# Mutation by mutation: a nanobody against a secretion system C-terminal sorting domain-containing protein

Target, a bacterial secretion system C-terminal sorting domain-containing protein: MITPNEFAISQNYPNPFNPTTVISFSLPVAGLVNLEVFNINGRNVGSAQDRPLRDGWMEAGQHNITFDGSDLPSGIYFARMTAEDYTQTQKLVLLK

Starting nanobody, numbered sequentially along the chain: EVQLVESGGGLVQAGGSLRLSCVASGIITDDTVMAWYRQPPGNERDWVATIYQEDTYYADSVKGRFTVSRDNAKNTLYLQMNSLEPEDTATYYCWDLNRDIWGQGTLVTVSS

This is the structural model for those sequences.
């Protein structure tokens, strides 16, 4: 197993997606991770309103989290990953 | 710790224009999602515009009148507001989605 040597978030796949996609990211060290999805209005749209897709301790390595847009309208969404000092955002395109 | 400071608000007559600035104390890049919100007196904060990379998005109420832009070299987000109407009266806030931080706001008053 190869441990990543840097924090990174990859382009989600599939993208555009309908209705599910996988958000992939890497952690070089274990730590607290926050992953949230927002619409263009800046509102959280995770599996429960106001809830992050992932919030908690994660081990070093490669991670995959499924995002389900079944209850969302087609449009542009932003996935924000925060870990340590790293923060990065990916654009998600939902086409139903 | 990054802070956002808005400026450029003021009193303007209907039909007029203003340009708001939001200066970040830290580095912003094309990967930073930034937005403008406004809070009319006695009301909730409403979304106005968002910028990510070269893409811009606008609330229907401001489309064609407002333009969001940014200058990453100056760590500054702009909102050009044209054809202002009294309903645009609000405190305008800058938001950095990546850092989840807000500015203090700048008041825009549009008189008839």
């Amino acid at each position: 197993m190869i441990t990543p040597n840097e924090f990174a978030i990859s382009q989600n796949y599939p993208n555009p997606f309908n209705p599910t996609t996988v958000i992939s990211f890497s952690l070089p060290v274990a730590g607290l991770v926050n992953l949230e999805v927002f619409n263009i209005n800046g509102r959280n749209v995770g599996s429960a309103q106001d809830r992050p897709l992932r919030d908690g301790w994660m081990e070093a390595g490669q991670h995959n989290i499924t995002f389900d847009g079944s209850d969302l309208p087609s449009g542009i969404y932003f996935a924000r990953m925060t870990a340590e000092d790293y923060t990065q955002t990916q654009k998600l395109v939902l086409l139903k | 710790e990054v802070q956002l400071v808005e400026s450029g608000g003021g009193l303007v007559q209907a039909g007029g224009s203003l340009r708001l600035s939001c200066v970040a104390s830290g580095i912003i890049t094309d990967d930073t999602v930034m937005a403008w919100y406004r809070q009319p007196p006695g009301n909730e904060r409403d979304w106005v515009a968002t910028i990510y990379q070269e893409d811009t998005y606008y609330a229907d109420s401001v489309k064609g009148r407002f333009t969001v832009s940014r200058d990453n070299a100056k760590n500054t987000l702009y909102l050009q507001m044209n054809s202002l109407e009294p309903e645009d009266t609000a405190t305008y806030y800058c938001w950095d989605l990546n850092r989840d931080i807000w500015g203090q706001g700048t008041l825009v008053t549009v008189s008839s």

Every structure here, and every gain, loss or tie in binding, is a computational estimate and not a measurement.

## D31E, V33T and Y52W

Should the candidate carrying D31E, V33T and Y52W be considered a downgrade from the reference, meaning the best design so far and here the starting one? No, it is predicted to be a lateral move, and the reference stays. In CDR1, D31 hydrogen-bonds to the target's Q88 and packs against it; E31 keeps the packing and adds a backbone hydrogen bond to T89. T33 still packs on F78 and T89, now with a hydrogen bond to T89. In CDR2, W52 covers F78 and K91 as Y52 did, and reaches Q90 too. The replacements resemble the originals in size or polarity, which may be why little changes.

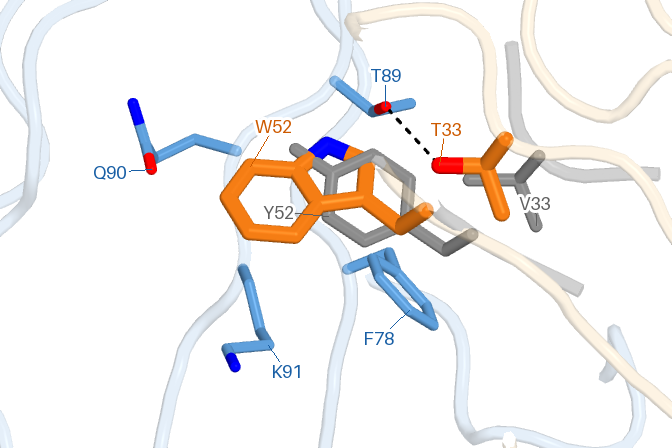
Close-up of Y52W and V33T near target residues F78, T89, Q90 and K91, with the old side chains gray, the new ones orange and the target's residues blue. These views use one predicted model apiece and draw its polar contacts as dashes; a bond that most other predictions lack is treated as absent in the text.

## D31S, Y52N and D55E

After D31S, Y52N and D55E go in together, does predicted binding to the target go down? Yes, it goes down, so the reference is unchanged. In the reference, D31 holds Q88, Y52 lies against F78 and K91, and D55 in CDR2 forms a salt bridge with K91. The model finds no reliable placement for the candidate, so its new contacts cannot be read. Asparagine lacks tyrosine's aromatic ring, a plausible loss against F78, but three mutations arrive at once and the blame cannot be divided.

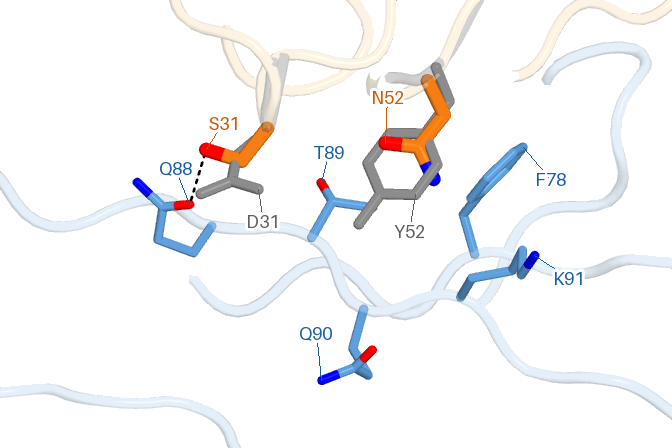
Close-up of Y52N and D31S near target residues F78, Q88, T89, Q90 and K91.

## Y57F

What is Y57F likely to do to binding? Likely nothing, according to the prediction, and the reference keeps its tyrosine. Y57 sits in CDR2 and packs on the target's I40 and I76. F57 packs on the same two residues. The only thing removed is a hydroxyl with no hydrogen bond to the target in the model, so its absence probably costs little.

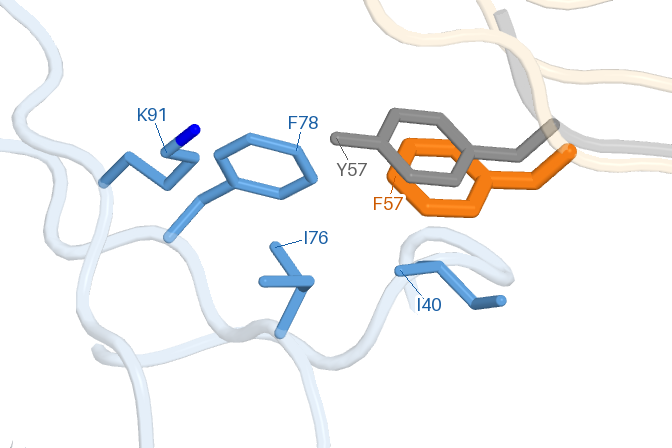
Close-up of Y57F near target residues I40, I76, F78 and K91.

## V33Y

Weaker or stronger: the binder with V33Y? Neither, by prediction, and V33 remains in the reference. This CDR1 valine packs on the target's F78 and T89. The larger Y33 keeps F78 but gives up T89, while its side chain gains a hydrogen bond to the backbone of I40. The neighboring Y52 now packs on T89 instead. The likely reading is an even trade, one set of contacts for another.

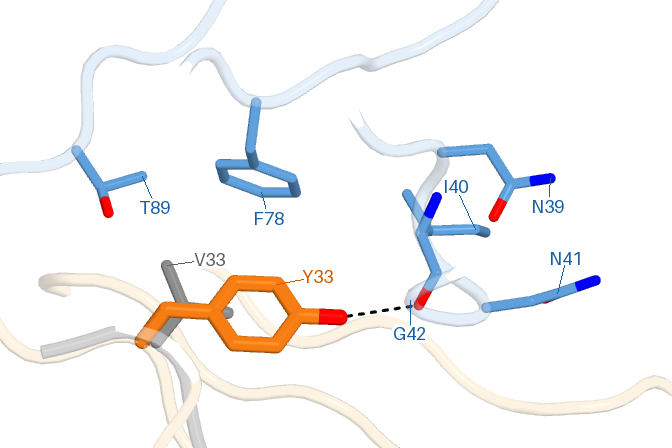
Close-up of V33Y near target residues N39, I40, N41, G42, F78 and T89.

## I28V

If the I28V candidate were made, would it be expected to lose grip on the target? No, its predicted grip stays the same, and the reference is kept. I28 is in CDR1 but has no lasting contact with the target, and neither does V28. Swapping one greasy side chain for a slightly smaller one, away from the interface, gives binding little reason to change.

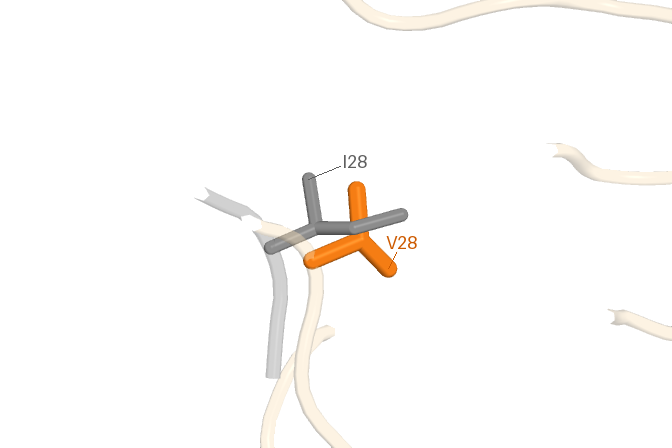
Close-up of I28V, with no target residue close enough to be drawn.

## D31Q, W95H and N98V

Classify the predicted effect of D31Q, W95H and N98V on interface affinity: enhancing, neutral or detrimental? Detrimental, and the reference stands. Besides D31 on Q88, the reference has two CDR3 residues at stake. W95 packs on the target's G42, and N98 makes a backbone hydrogen bond to T87 and another hydrogen bond to T89. The candidate's pose is too uncertain to show what replaces them. Valine has no polar side chain to bond with T89, which may contribute, but the three mutations are not separated.

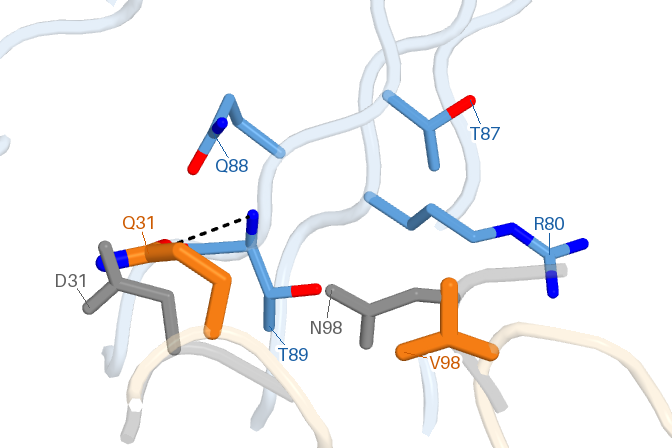
Close-up of N98V and D31Q near target residues R80, T87, Q88 and T89.

## D55Y

Is the D55Y candidate a predicted downgrade from the reference? Yes, a downgrade, so D55 stays. This CDR2 aspartate forms a salt bridge with the target's K91. Tyrosine carries no negative charge to answer the lysine, and losing that pairing is the likeliest cause. Here the mutation stands alone, so the drop belongs to position 55, though the modelled pose is not dependable enough to show what Y55 does instead.

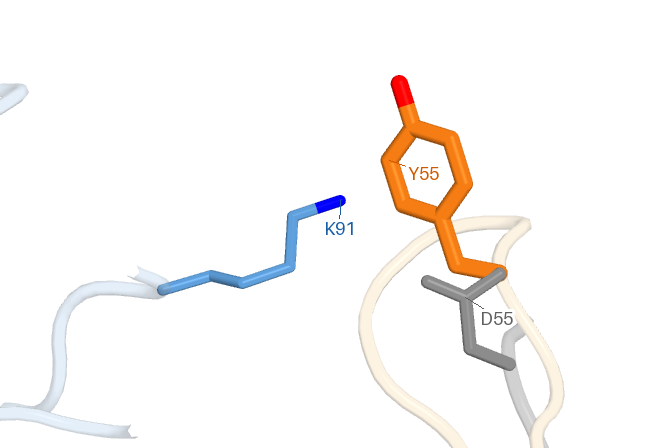
Close-up of D55Y near target residue K91.

## D31K

After the D31K mutation, does predicted binding go down? No, it goes up, and K31 is carried forward into a new reference. D31's hydrogen bond to Q88 disappears, but K31 still packs on that residue and pairs backbone to backbone with T89. Nearby, Y52 now packs on T89, and N98 adds packing and a hydrogen bond to T87. No partner for lysine's positive charge appears in the contacts, so the gain may owe more to this wider set of contacts than to the charge itself.

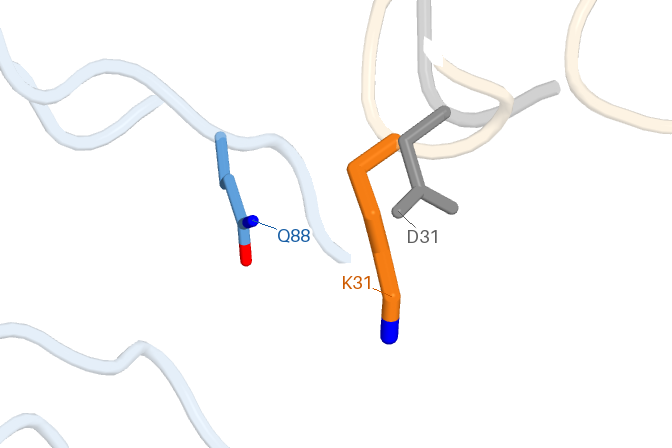
Close-up of D31K near target residue Q88.

## T32V, Y52N and Y57R

What are T32V, Y52N and Y57R likely to do to binding when combined? Likely diminish it, and by a large predicted margin; the reference with K31 stays. T32, in CDR1, only grazes the target's T87. The two CDR2 tyrosines do more: Y52 packs on F78, T89 and K91 and hydrogen-bonds to the backbone of T89, while Y57 packs on I40 and I76. No trustworthy pose emerges for the candidate. Arginine brings charge to a greasy patch and asparagine removes an aromatic ring, both plausible harms, but their shares are unknown.

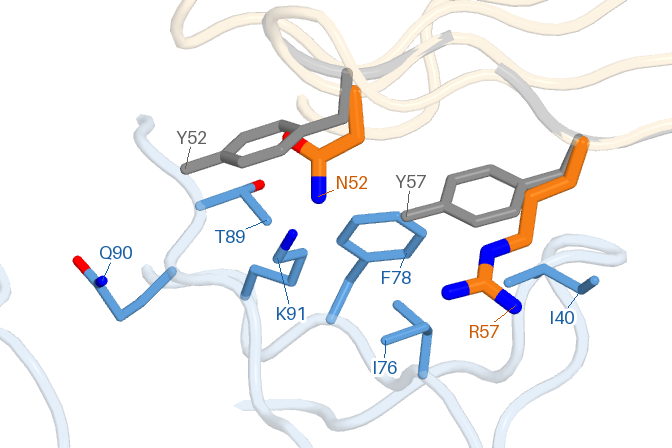
Close-up of Y52N and Y57R, the variant laid onto the earlier design's pose, near target residues I40, I76, F78, T89, Q90 and K91.

## N98P

Weaker or stronger: the binder with N98P? Much weaker, the prediction says, so N98 remains. In the reference this CDR3 asparagine packs on the target's R80 and T87, hydrogen-bonds to T87 and T89, and makes a backbone hydrogen bond to T87. Proline has no polar side chain to replace those bonds, and its ring stiffens the backbone, so the loss is probably twofold. The candidate's own contacts cannot be read with confidence.

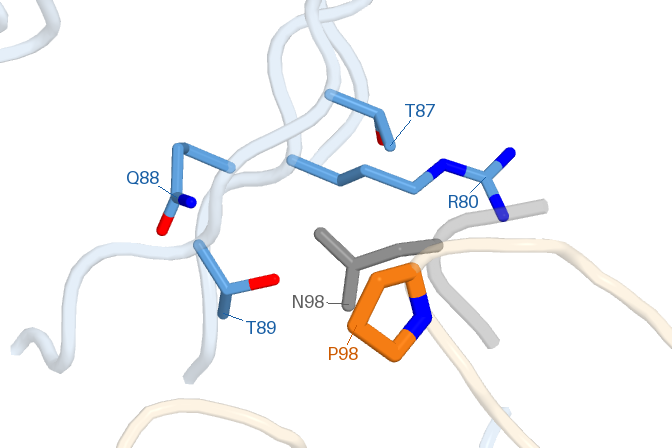
Close-up of N98P near target residues R80, T87, Q88 and T89.

## N98T

If the N98T candidate were made, would it be expected to lose its grip? No, the predicted grip holds level, and the reference does not change. T98 keeps the backbone hydrogen bond to T87 and a hydrogen bond to T89, and packs on Q88 and T89 rather than on R80 and T87. Nearby, Y52 loses its contacts with T89, and K31's link to T89 changes form. Threonine is small and polar like asparagine, which may be enough to preserve the essentials here.

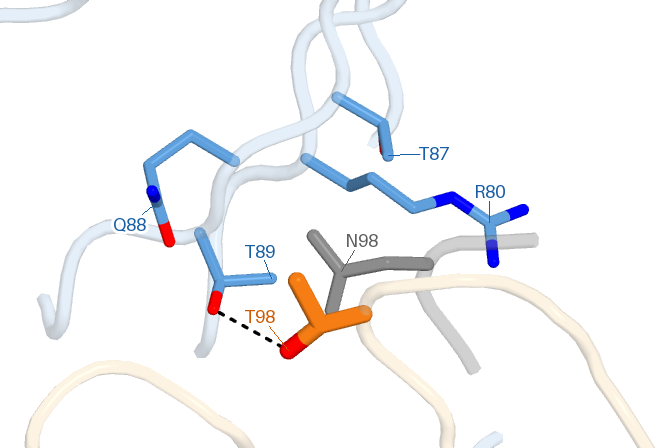
Close-up of N98T near target residues R80, T87, Q88 and T89.

## Y52V, Y57R and L97A

Classify the predicted effect of Y52V, Y57R and L97A together: enhancing, neutral or detrimental? Strongly detrimental, and the reference stays put. Y52 and Y57 have the CDR2 contacts already described. L97, in CDR3, packs on the target's F38 and R80 and makes a backbone hydrogen bond to R80. All three replacements either shrink the side chain or add charge where there was an aromatic ring, a likely loss of packing. With no dependable pose, the damage cannot be assigned to any one of them.

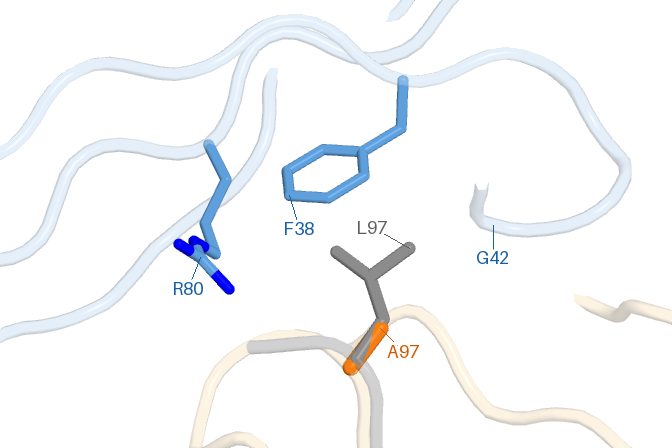
Close-up of L97A, the variant laid onto the earlier design's pose, near target residues F38, G42 and R80.

## L97R

Should the L97R candidate be considered a downgrade from the reference? No, a large predicted upgrade, and R97 is carried forward alongside K31. Arginine still packs on F38, and now forms a salt bridge with the target's E36, a hydrogen bond to N44, and packing plus a hydrogen bond to the backbone of G42. L97's contacts with R80 are lost, though N98 takes up a backbone hydrogen bond there. The new charge pairing with E36 likely outweighs the drawback of placing R97 near R80, which is also positive.

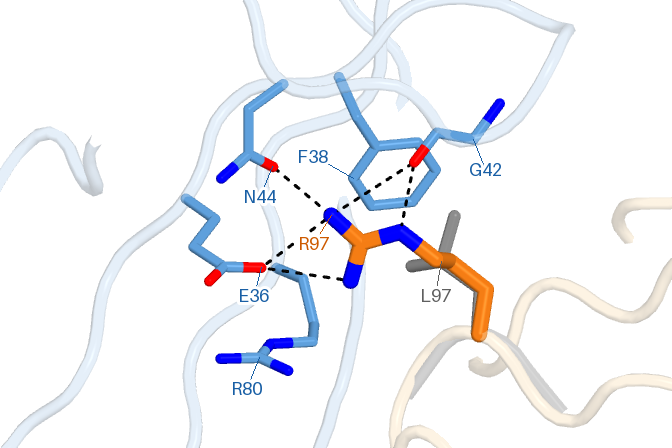
Close-up of L97R near target residues E36, F38, G42, N44 and R80.

## R97A

After the R97A mutation, does predicted binding go down? Yes, and far down, so R97 stays. A97 retains packing on F38 and a backbone hydrogen bond to R80, but every contact with E36, G42 and N44 goes. K31 also loses its contacts with Q88 and T89, and Y52 its packing on T89. Alanine is too short and has no charge to offer E36, which probably accounts for much of the fall.

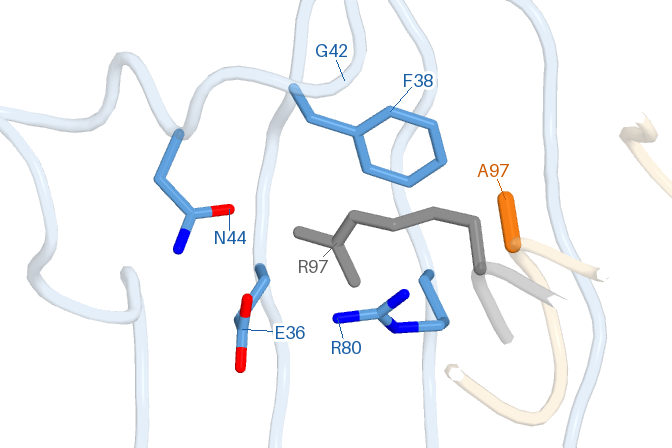
Close-up of R97A near target residues E36, F38, G42, N44 and R80.

## Y57F, now beside R97

What is Y57F likely to do to binding in the new reference? Likely nothing, the prediction says again, and Y57 is kept. The tyrosine now packs on the target's F78 as well as I40 and I76, and F57 matches all three. As before, the hydroxyl has no modelled bond to the target, so the ring is probably what counts.

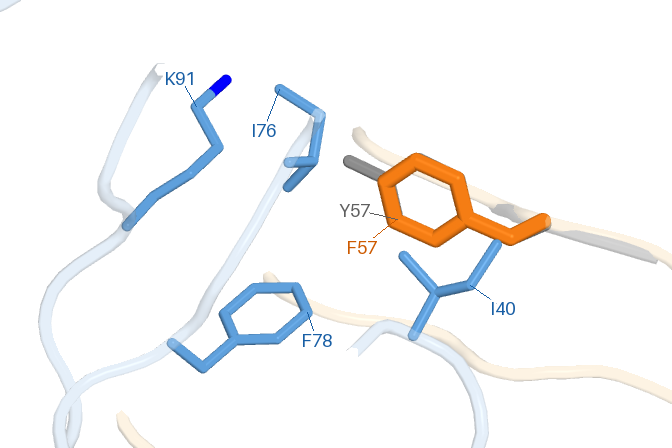
Close-up of Y57F near target residues I40, I76, F78 and K91.

## N98D

Weaker or stronger: the binder with N98D? Far weaker, by prediction, and N98 stays. D98 keeps its packing on R80, a backbone hydrogen bond to R80 and a hydrogen bond to T89, but loses both its packing and its hydrogen bond to T87. Around it, K31 loses its backbone pairing with T89, Y52 its packing on K91, and Y57 its packing on F78. Losing T87 may be part of the cause. Still, a negative charge beside R80 might have been expected to help, and the contacts do not fully explain so large a drop.

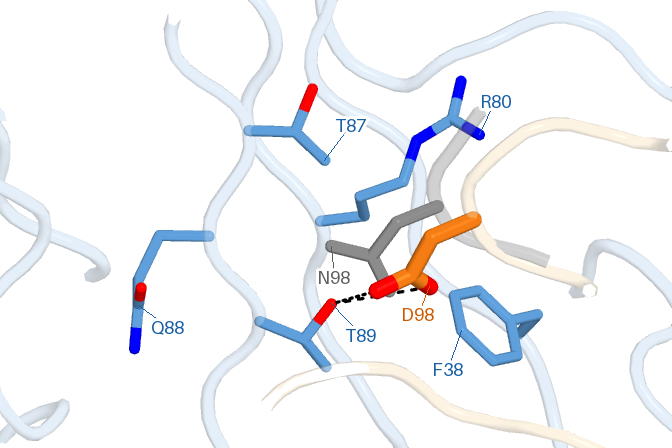
Close-up of N98D near target residues F38, R80, T87, Q88 and T89.

## I28V, T32Y and Y57F

If the candidate with I28V, T32Y and Y57F were made, would it be expected to lose grip? No, its predicted grip tightens, and all three mutations join the reference. V28 still makes no steady contact, and F57 keeps the packing of Y57. The visible change is Y32, which packs on the target's T87 where T32 barely reached it, although the binder's R99 stops packing there. I28V and Y57F each look neutral alone in earlier references, so the larger, aromatic Y32 is the likeliest source of the gain. It is not tested alone, so this remains an inference.

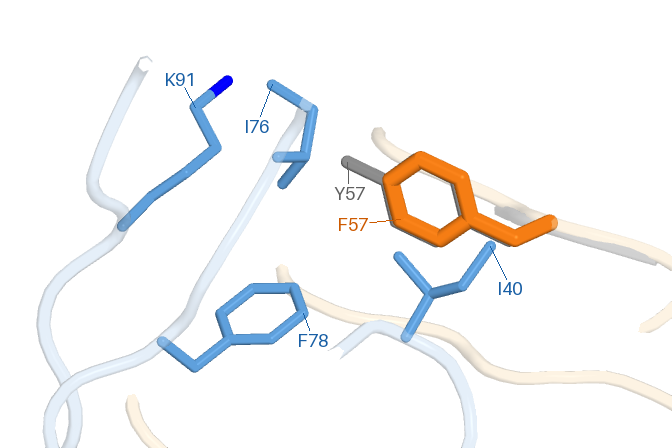
Close-up of Y57F near target residues I40, I76, F78 and K91.

## The best design

Which candidate finishes as the reference? The last one, with I28V, D31K, T32Y, Y57F and L97R, predicted to bind far better than the starting nanobody.

Final nanobody: EVQLVESGGGLVQAGGSLRLSCVASGIVTDKYVMAWYRQPPGNERDWVATIYQEDTFYADSVKGRFTVSRDNAKNTLYLQMNSLEPEDTATYYCWDRNRDIWGQGTLVTVSS

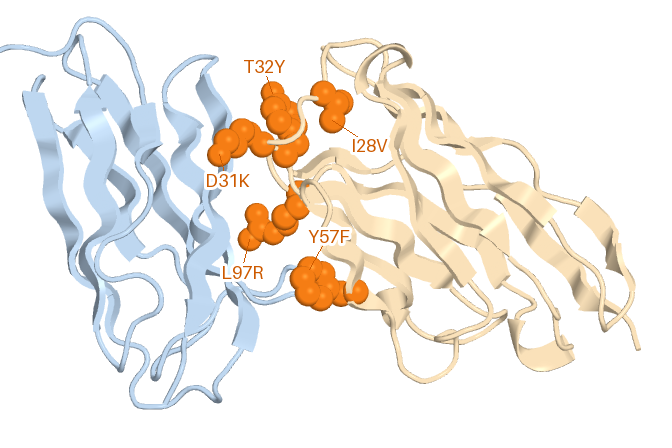
The whole final complex, with the target pale blue, the binder pale orange and the side chains that differ from the start shown as orange spheres.

## What does this target want from a binder?

Above all, the predictions favor a long, positively charged side chain at binder position 97, where arginine can reach E36, G42 and N44. Leucine is a workable but much weaker choice, and alanine gives up most of what arginine gains.

Position 98 favors a small, polar, uncharged residue that keeps contact with T87 and T89. Asparagine serves well, and threonine looks equal in the one setting tried, before R97 is present. Proline and aspartate are best avoided.

Position 55 favors a negative charge facing K91. Tyrosine is predicted to be worse there, while glutamate appears only within a losing group. At position 31, lysine is favored over aspartate; glutamate, serine and glutamine are never tested alone.

Positions 52 and 57 appear to want aromatic rings against the target's greasy surface. At 57, phenylalanine and tyrosine are interchangeable. Arginine at 57, and asparagine or valine at 52, occur only in losing groups, so caution about them is reasonable but not proven. Tyrosine at 32 looks promising with the same kind of doubt.

Position 33 is tolerant, and position 28 matters little because it does not touch the target. W47, T50 and Y37 hold the target around I40 and N41 but are never varied, so their contacts suggest a role without testing it.